User: Which surface of the target, the putative 13.2 kDa HIT-like protein in the hisE 3' region, does this nanobody cover?

Target: MSNKSYDGNNIFAQILRGELPCEKVHENERVLAFYDKYPDAPVHILVVPKSQYTSYDDFILKASAEEIVNFFKTVREITHKYNGYRLVTNYGENGEQVIPHFHVNILGGKRLGKHVSL

Starting nanobody: QVKLEESGGGSVQAGGSLRLSCAASGHTIKYYLMGWFRQVPGKEREGVARIANGGTTTWYADSVRDRFTISQDNAKNTVYLQMNSLKLEDTAIYYCTLKLSSVGWGSGGGAVWGQGTQVTVSS

A model of the two together, with the target as the first chain:
Amino acid sequence: MSNKSYDGNNIFAQILRGELPCEKVHENERVLAFYDKYPDAPVHILVVPKSQYTSYDDFILKASAEEIVNFFKTVREITHKYNGYRLVTNYGENGEQVIPHFHVNILGGKRLGKHVSL
Amino acid sequence: QVKLEESGGGSVQAGGSLRLSCAASGHTIKYYLMGWFRQVPGKEREGVARIANGGTTTWYADSVRDRFTISQDNAKNTVYLQMNSLKLEDTAIYYCTLKLSSVGWGSGGGAVWGQGTQVTVSS
């Protein structure tokens, strides 16, 4: 399966360029976090790297070790105040990835129950 | 405010075809996961097909794979479901959905729903 080139027209890219608004949770040099507009849980935060990675797979293959560590430490800076949460990132058709910009969903704020429905 | 309006439902004999349409307003569908669910009265809603990534990524339930085709026209802000080789078990109310995130797709949680359009397949 060949890697897909990055499509800069996706909604996260537009948010990162300031072309669309978002409700910011956290931001540093390389990472932006904001609330999902259509949340699946009382806490639903999207964490995205500012650089152009299409997926978790793309991020792990192409980002430096420093960038990878910084990204997940940033996720922890957001999550540490919540009493239980789930981190979800989707890839590909079976993973149901919708937006082709790597992101992690932070879900919480209630007992989340069964995540996968088959 | 997002609104979804389904059309194209109706009655058809088994083996026939119908094309459902879903016109969206308030959001540009190109940037969202669009999809179709169906519901037989008294049963839970089930996902039928979805389309994302500007129209380039699709998924189909096994029961409709190779018979149904989802597509979108970004200029008209409209999603379509072409239903071919219809079977009696395809009889249901069909709902269009719009969702930003794919987390929990199968349940329909966190989605905007249309009002539904009836499809009835007879022998």

Reply: The site in question spans a short helix, several loops and neighbouring strands, though the starting nanobody has no reliable placement. Every structure and outcome here is predicted by computation rather than measured. Numbering is sequential along each chain, not by an antibody scheme.

User: What does Y31->D/L33->S do in CDR1, where neither residue has defined contacts?

Reply: Predicted binding is weaker, so the start remains the incumbent. The mutant also lacks a settled pose, leaving no contacts to explain the difference.

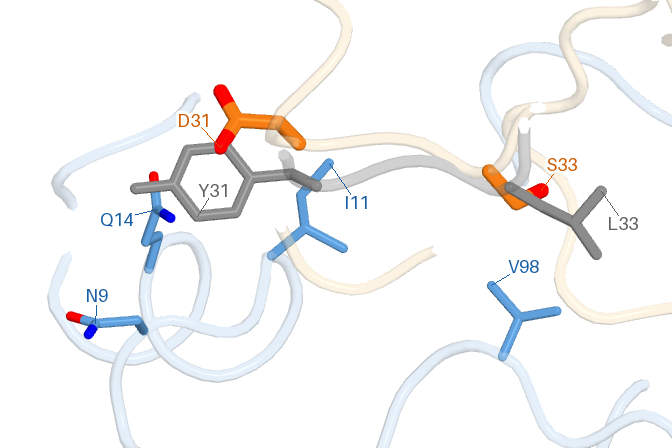
Y31->D/L33->S near target N9, I11, Q14 and V98, with old side chains gray, new ones orange and target residues blue. The close-ups each come from a single predicted structure, whose polar contacts are dashed; a bond that most other predictions lack is treated as absent in the text.

User: And Y31->W/S101->E, in CDR1 and CDR3, again without known contacts?

Reply: It is a predicted gain and becomes the incumbent. Binder W31 rests against target N9, while binder E101 touches and hydrogen-bonds to target H103. Either could help settle the nanobody.

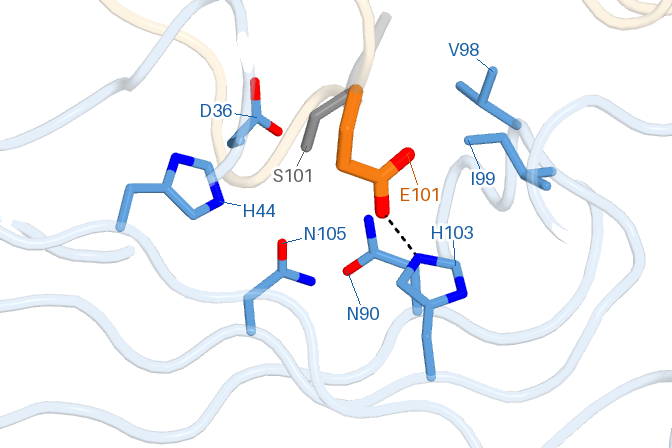
S101->E near target D36, N90, H103 and N105.

User: Binder G104 grazes target H115, and binder G110 grazes target Y38 and P39. What about G104->Y/G110->L in CDR3?

Reply: This mutant ranks far lower and has no dependable pose. The larger side chains may crowd the interface, or the loop may need glycine's flexibility.

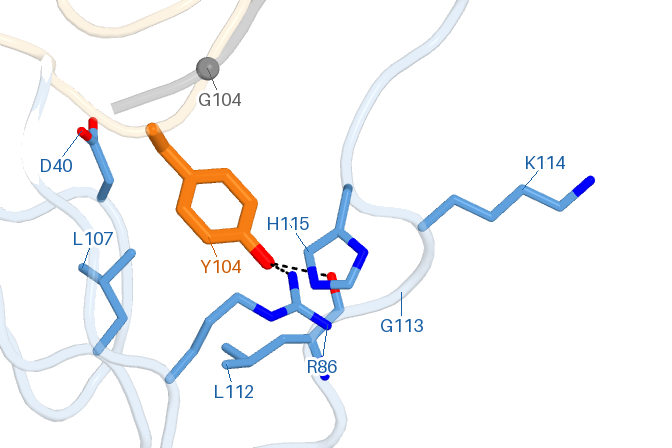
G104->Y near target L107, K114 and H115.

User: In CDR1, binder H27 hydrogen-bonds to target Y38. How does H27->I fare?

Reply: Predicted binding is reduced, and the placement becomes uncertain. Isoleucine's side chain cannot make that hydrogen bond, which probably matters.

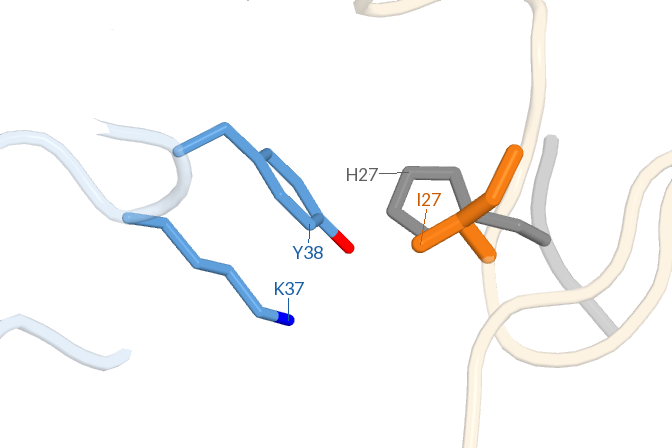
H27->I beside target K37 and Y38.

User: What of W31->T/R50->N? Binder W31 touches target N9, and R50 in CDR2 lies against target E96.

Reply: The predicted loss is large, with no clear docking. The mutant gives up both a broad ring and a positive charge near an acid, and either could be responsible.

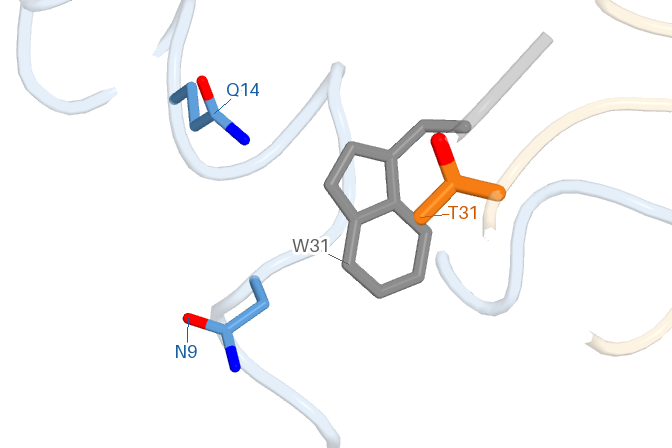
W31->T near target N9 and Q14.

User: In CDR3, binder K99 forms a salt bridge with target D40, and binder E101 bonds to target H103. What happens with K99->R/E101->S?

Reply: Predicted binding is much stronger, making this the incumbent. Binder R99 keeps the bridge, and the restored S101 hydrogen-bonds to target D36. Binder W31 gains target N10 and L20, and binder W105 meets target E96, though binder A52 and S102 lose contacts with target V98 and N90, respectively. Arginine may hold the aspartate better, or serine may relieve repulsion near target D36; the edits are not separated.

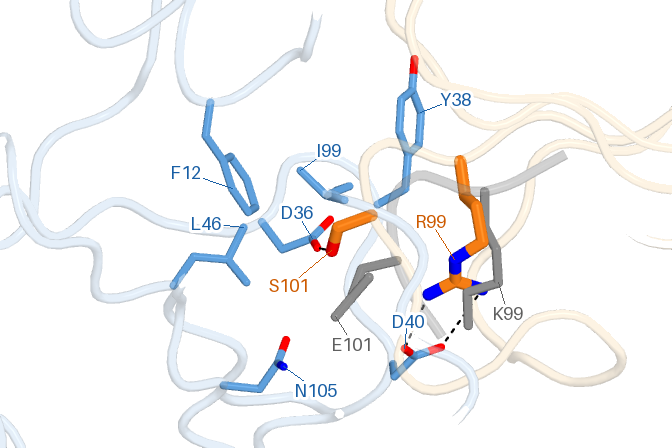
K99->R/E101->S near target D36, Y38 and D40.

User: Binder W31 now covers target N9, N10, I11, Q14 and L20, hydrogen-bonding to Q14. In CDR2, binder N53 bonds to target V98's backbone and touches P100. What about W31->Y/N53->G?

Reply: The mutant is predicted to bind far worse and finds no firm pose. Tyrosine probably covers less of that patch, and glycine has no side chain to bond with, but their shares are unknown.

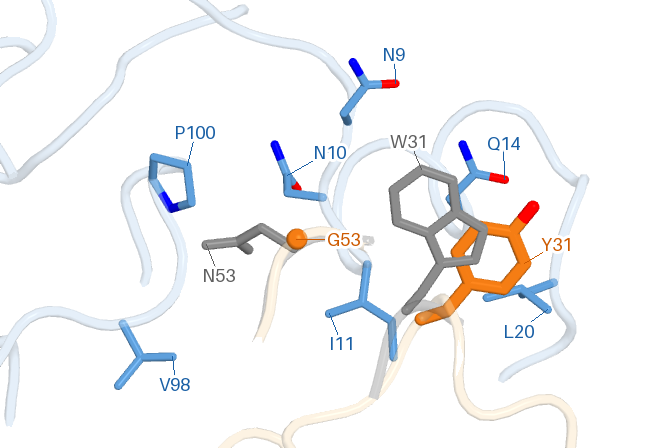
W31->Y/N53->G laid onto the earlier pose, near target I11, Q14, L20 and V98.

User: Binder G106 in CDR3 only brushes target E96. What does G106->H do?

Reply: Predicted binding is improved, and the edit carries forward. Binder H106 leans on and hydrogen-bonds to target E96, which also gains a salt bridge from binder R50 and a backbone bond from binder S102. Binder V103 meets target V88, while binder W105 leaves target E96 and V98. Histidine seems to organize polar partners around the glutamate.

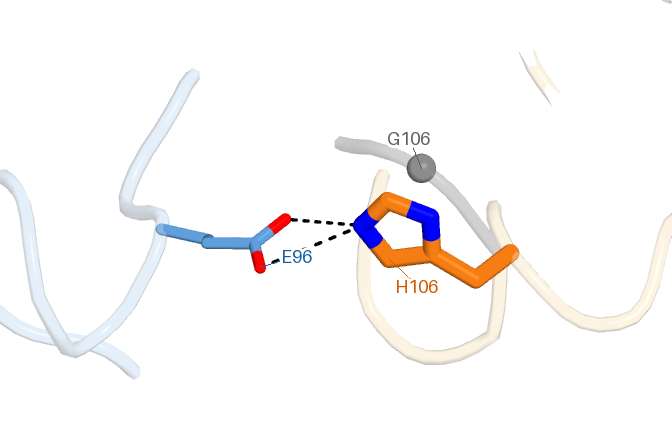
G106->H beside target E96.

User: Binder H27 both bonds to and lies against target Y38. How about H27->T?

Reply: It ranks much lower. Binder T27 makes no lasting contact. Binder S102 gains a bond to target N90, but binder W31 loses target L20, binder N53 its backbone bond, and binder L100 target F12. Like isoleucine, threonine probably cannot match the ring's reach and bonding.

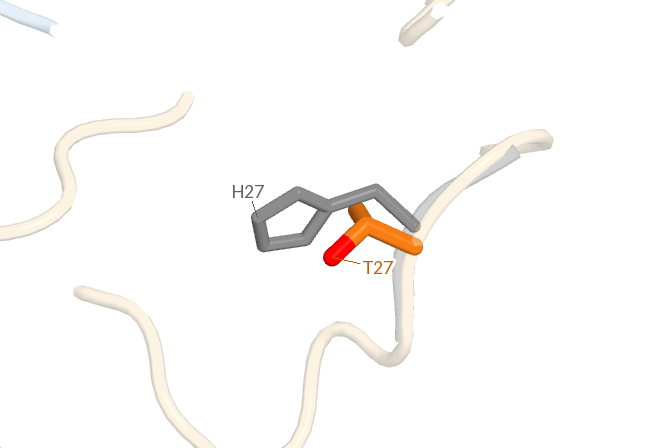
H27->T, with the old binder laid onto the new pose.

User: What about R99->F, at the binder's salt bridge to target D40?

Reply: Predicted binding is sharply reduced, with no trustworthy pose. Phenylalanine cannot pair with an aspartate, suggesting the positive charge is an anchor.

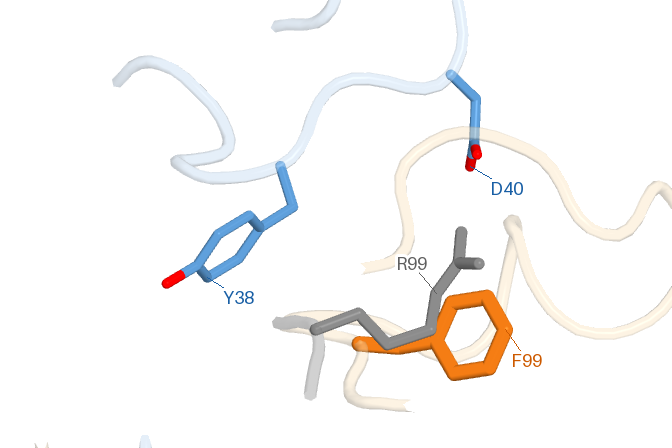
R99->F near target Y38 and D40.

User: Binder Y32 in CDR1 sits against target I11 and Y38. And Y32->D?

Reply: That brings a large predicted loss and an unresolved placement. A short, charged side chain likely suits these hydrophobic and aromatic neighbours poorly.

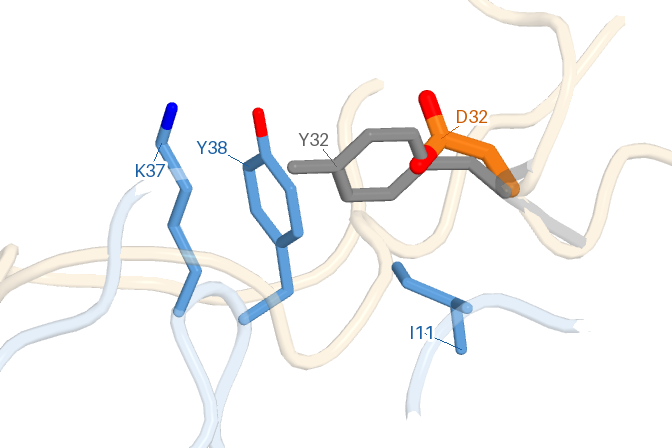
Y32->D laid onto the earlier pose, near target I11, K37 and Y38.

User: Binder N53 bonds to target V98's backbone, and V103 in CDR3 touches target V88 and N105. What does N53->I/V103->L give?

Reply: Predicted binding is far weaker. Binder L103 adds target D40, H44 and L107, but binder I53 holds no stable contact. Binder H27, W31 and Y32 also lose links to target Y38, Q14 and I11, respectively. Leucine's bulk may displace CDR1, or the missing asparagine bond may loosen it.

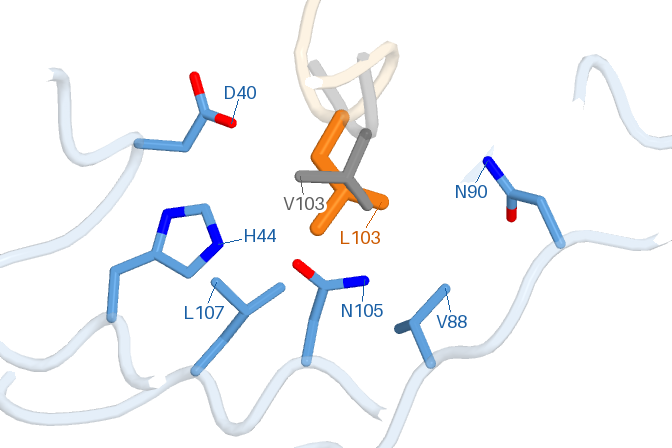
V103->L among target D40, H44, V88, N105 and L107.

User: Binder L100 in CDR3 nestles against target I11, F12 and D36. How does L100->K do?

Reply: It is predicted to bind much worse, without a definite pose. Despite the nearby aspartate, this spot seems too hydrophobic for a charge.

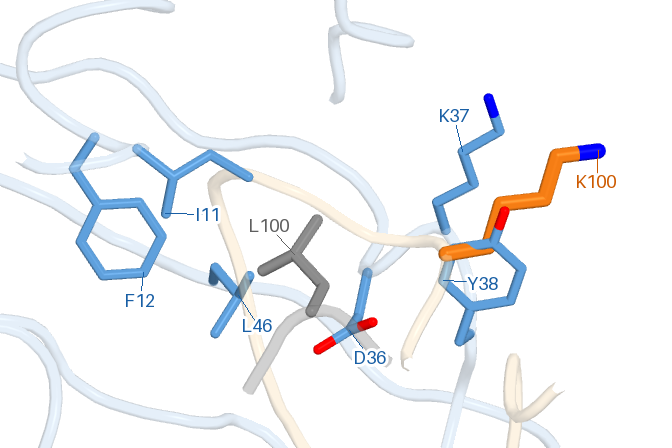
L100->K laid onto the earlier pose, near target I11, F12 and D36.

User: In CDR2, binder A52 skims target V98, while binder H106 bonds to target E96. What about A52->D/H106->D?

Reply: The mutant ranks far lower and loses its clear placement. Binder D106 may repel target E96, and binder D52 may sit badly beside the valine; neither is tried alone.

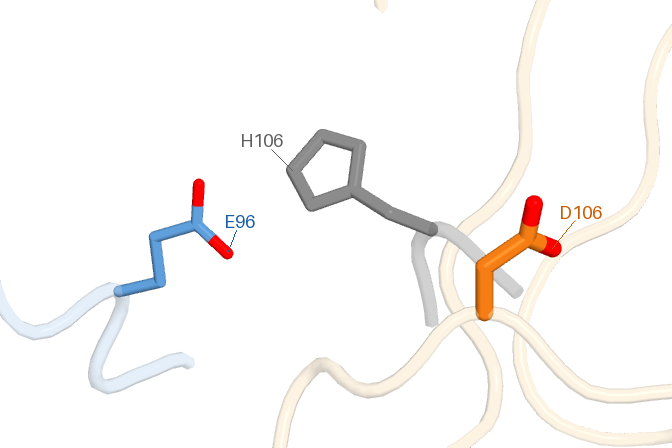
H106->D beside target E96.

User: And L98->R in CDR3, where the binder's leucine rests on target Y38?

Reply: Predicted binding is greatly reduced, and no pose is convincing. The long, charged arginine probably disrupts snug packing around the ring.

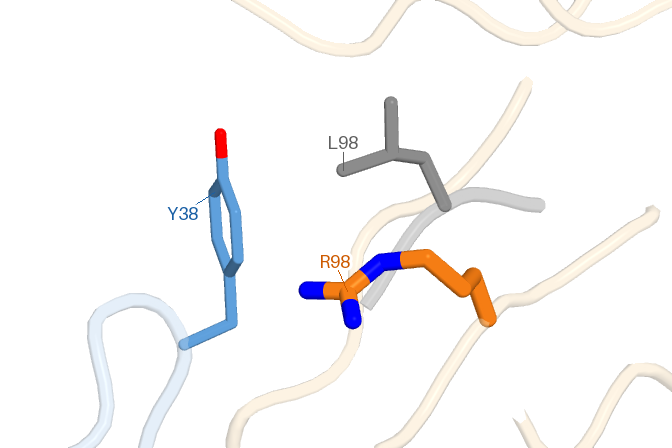
L98->R beside target Y38.

User: Binder G110 lightly touches target Y38, P39 and D40. What does G110->K do?

Reply: The result is a large predicted loss with no secure pose. As with the earlier mutant carrying leucine here, tight space or a need for glycine's backbone freedom may explain it.

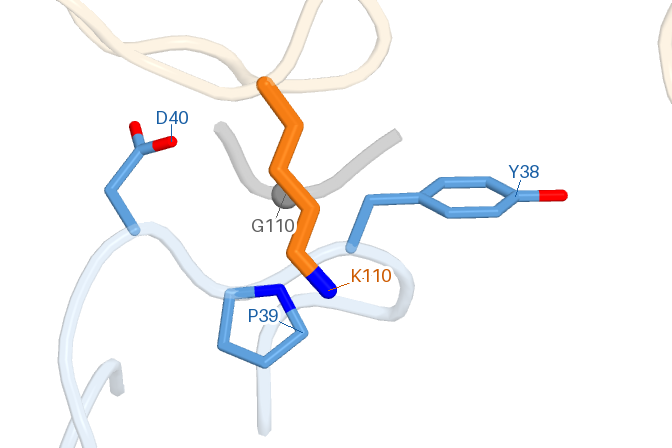
G110->K near target Y38, P39 and D40.

User: Which design ranks highest overall?

Reply: The incumbent, Y31->W/K99->R/G106->H, with position 101 back at serine. It is predicted to bind far better than the start, and its modelled interface is confident.

Its sequence: QVKLEESGGGSVQAGGSLRLSCAASGHTIKWYLMGWFRQVPGKEREGVARIANGGTTTWYADSVRDRFTISQDNAKNTVYLQMNSLKLEDTAIYYCTLRLSSVGWHSGGGAVWGQGTQVTVSS

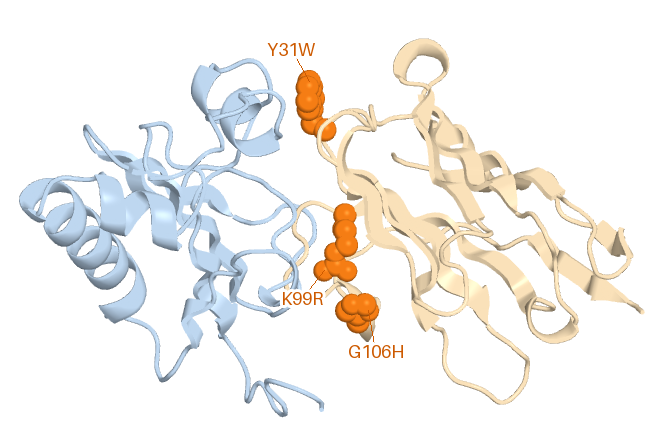
The final complex, with the target pale blue, the binder pale orange and side chains that differ from the start as orange spheres.

User: So what does this target want from a binder?

Reply: The predictions favor ring and hydrophobic packing alongside partners for the target's acids. Binder H27, Y32, L98 and V112 surround target Y38, binder L100 meets target I11 and F12, and binder W31 spreads over target I11, Q14 and L20.

Among polar contacts, they favor binder R99 at target D40, binder S101 at target D36, and binder R50, S102 and H106 around target E96. Binder N53 bonds to target V98's backbone, and binder V103 fits against target V88. Support for binder positions 31, 50, 53, 101 and 103 comes from paired edits, so it is less certain.

They disfavor charges at binder 32, 98 and 100, replacing the histidine at 27, and losing the positive charge at 99. Bulk at binder 104 or 110 and acids near target E96 also look best avoided.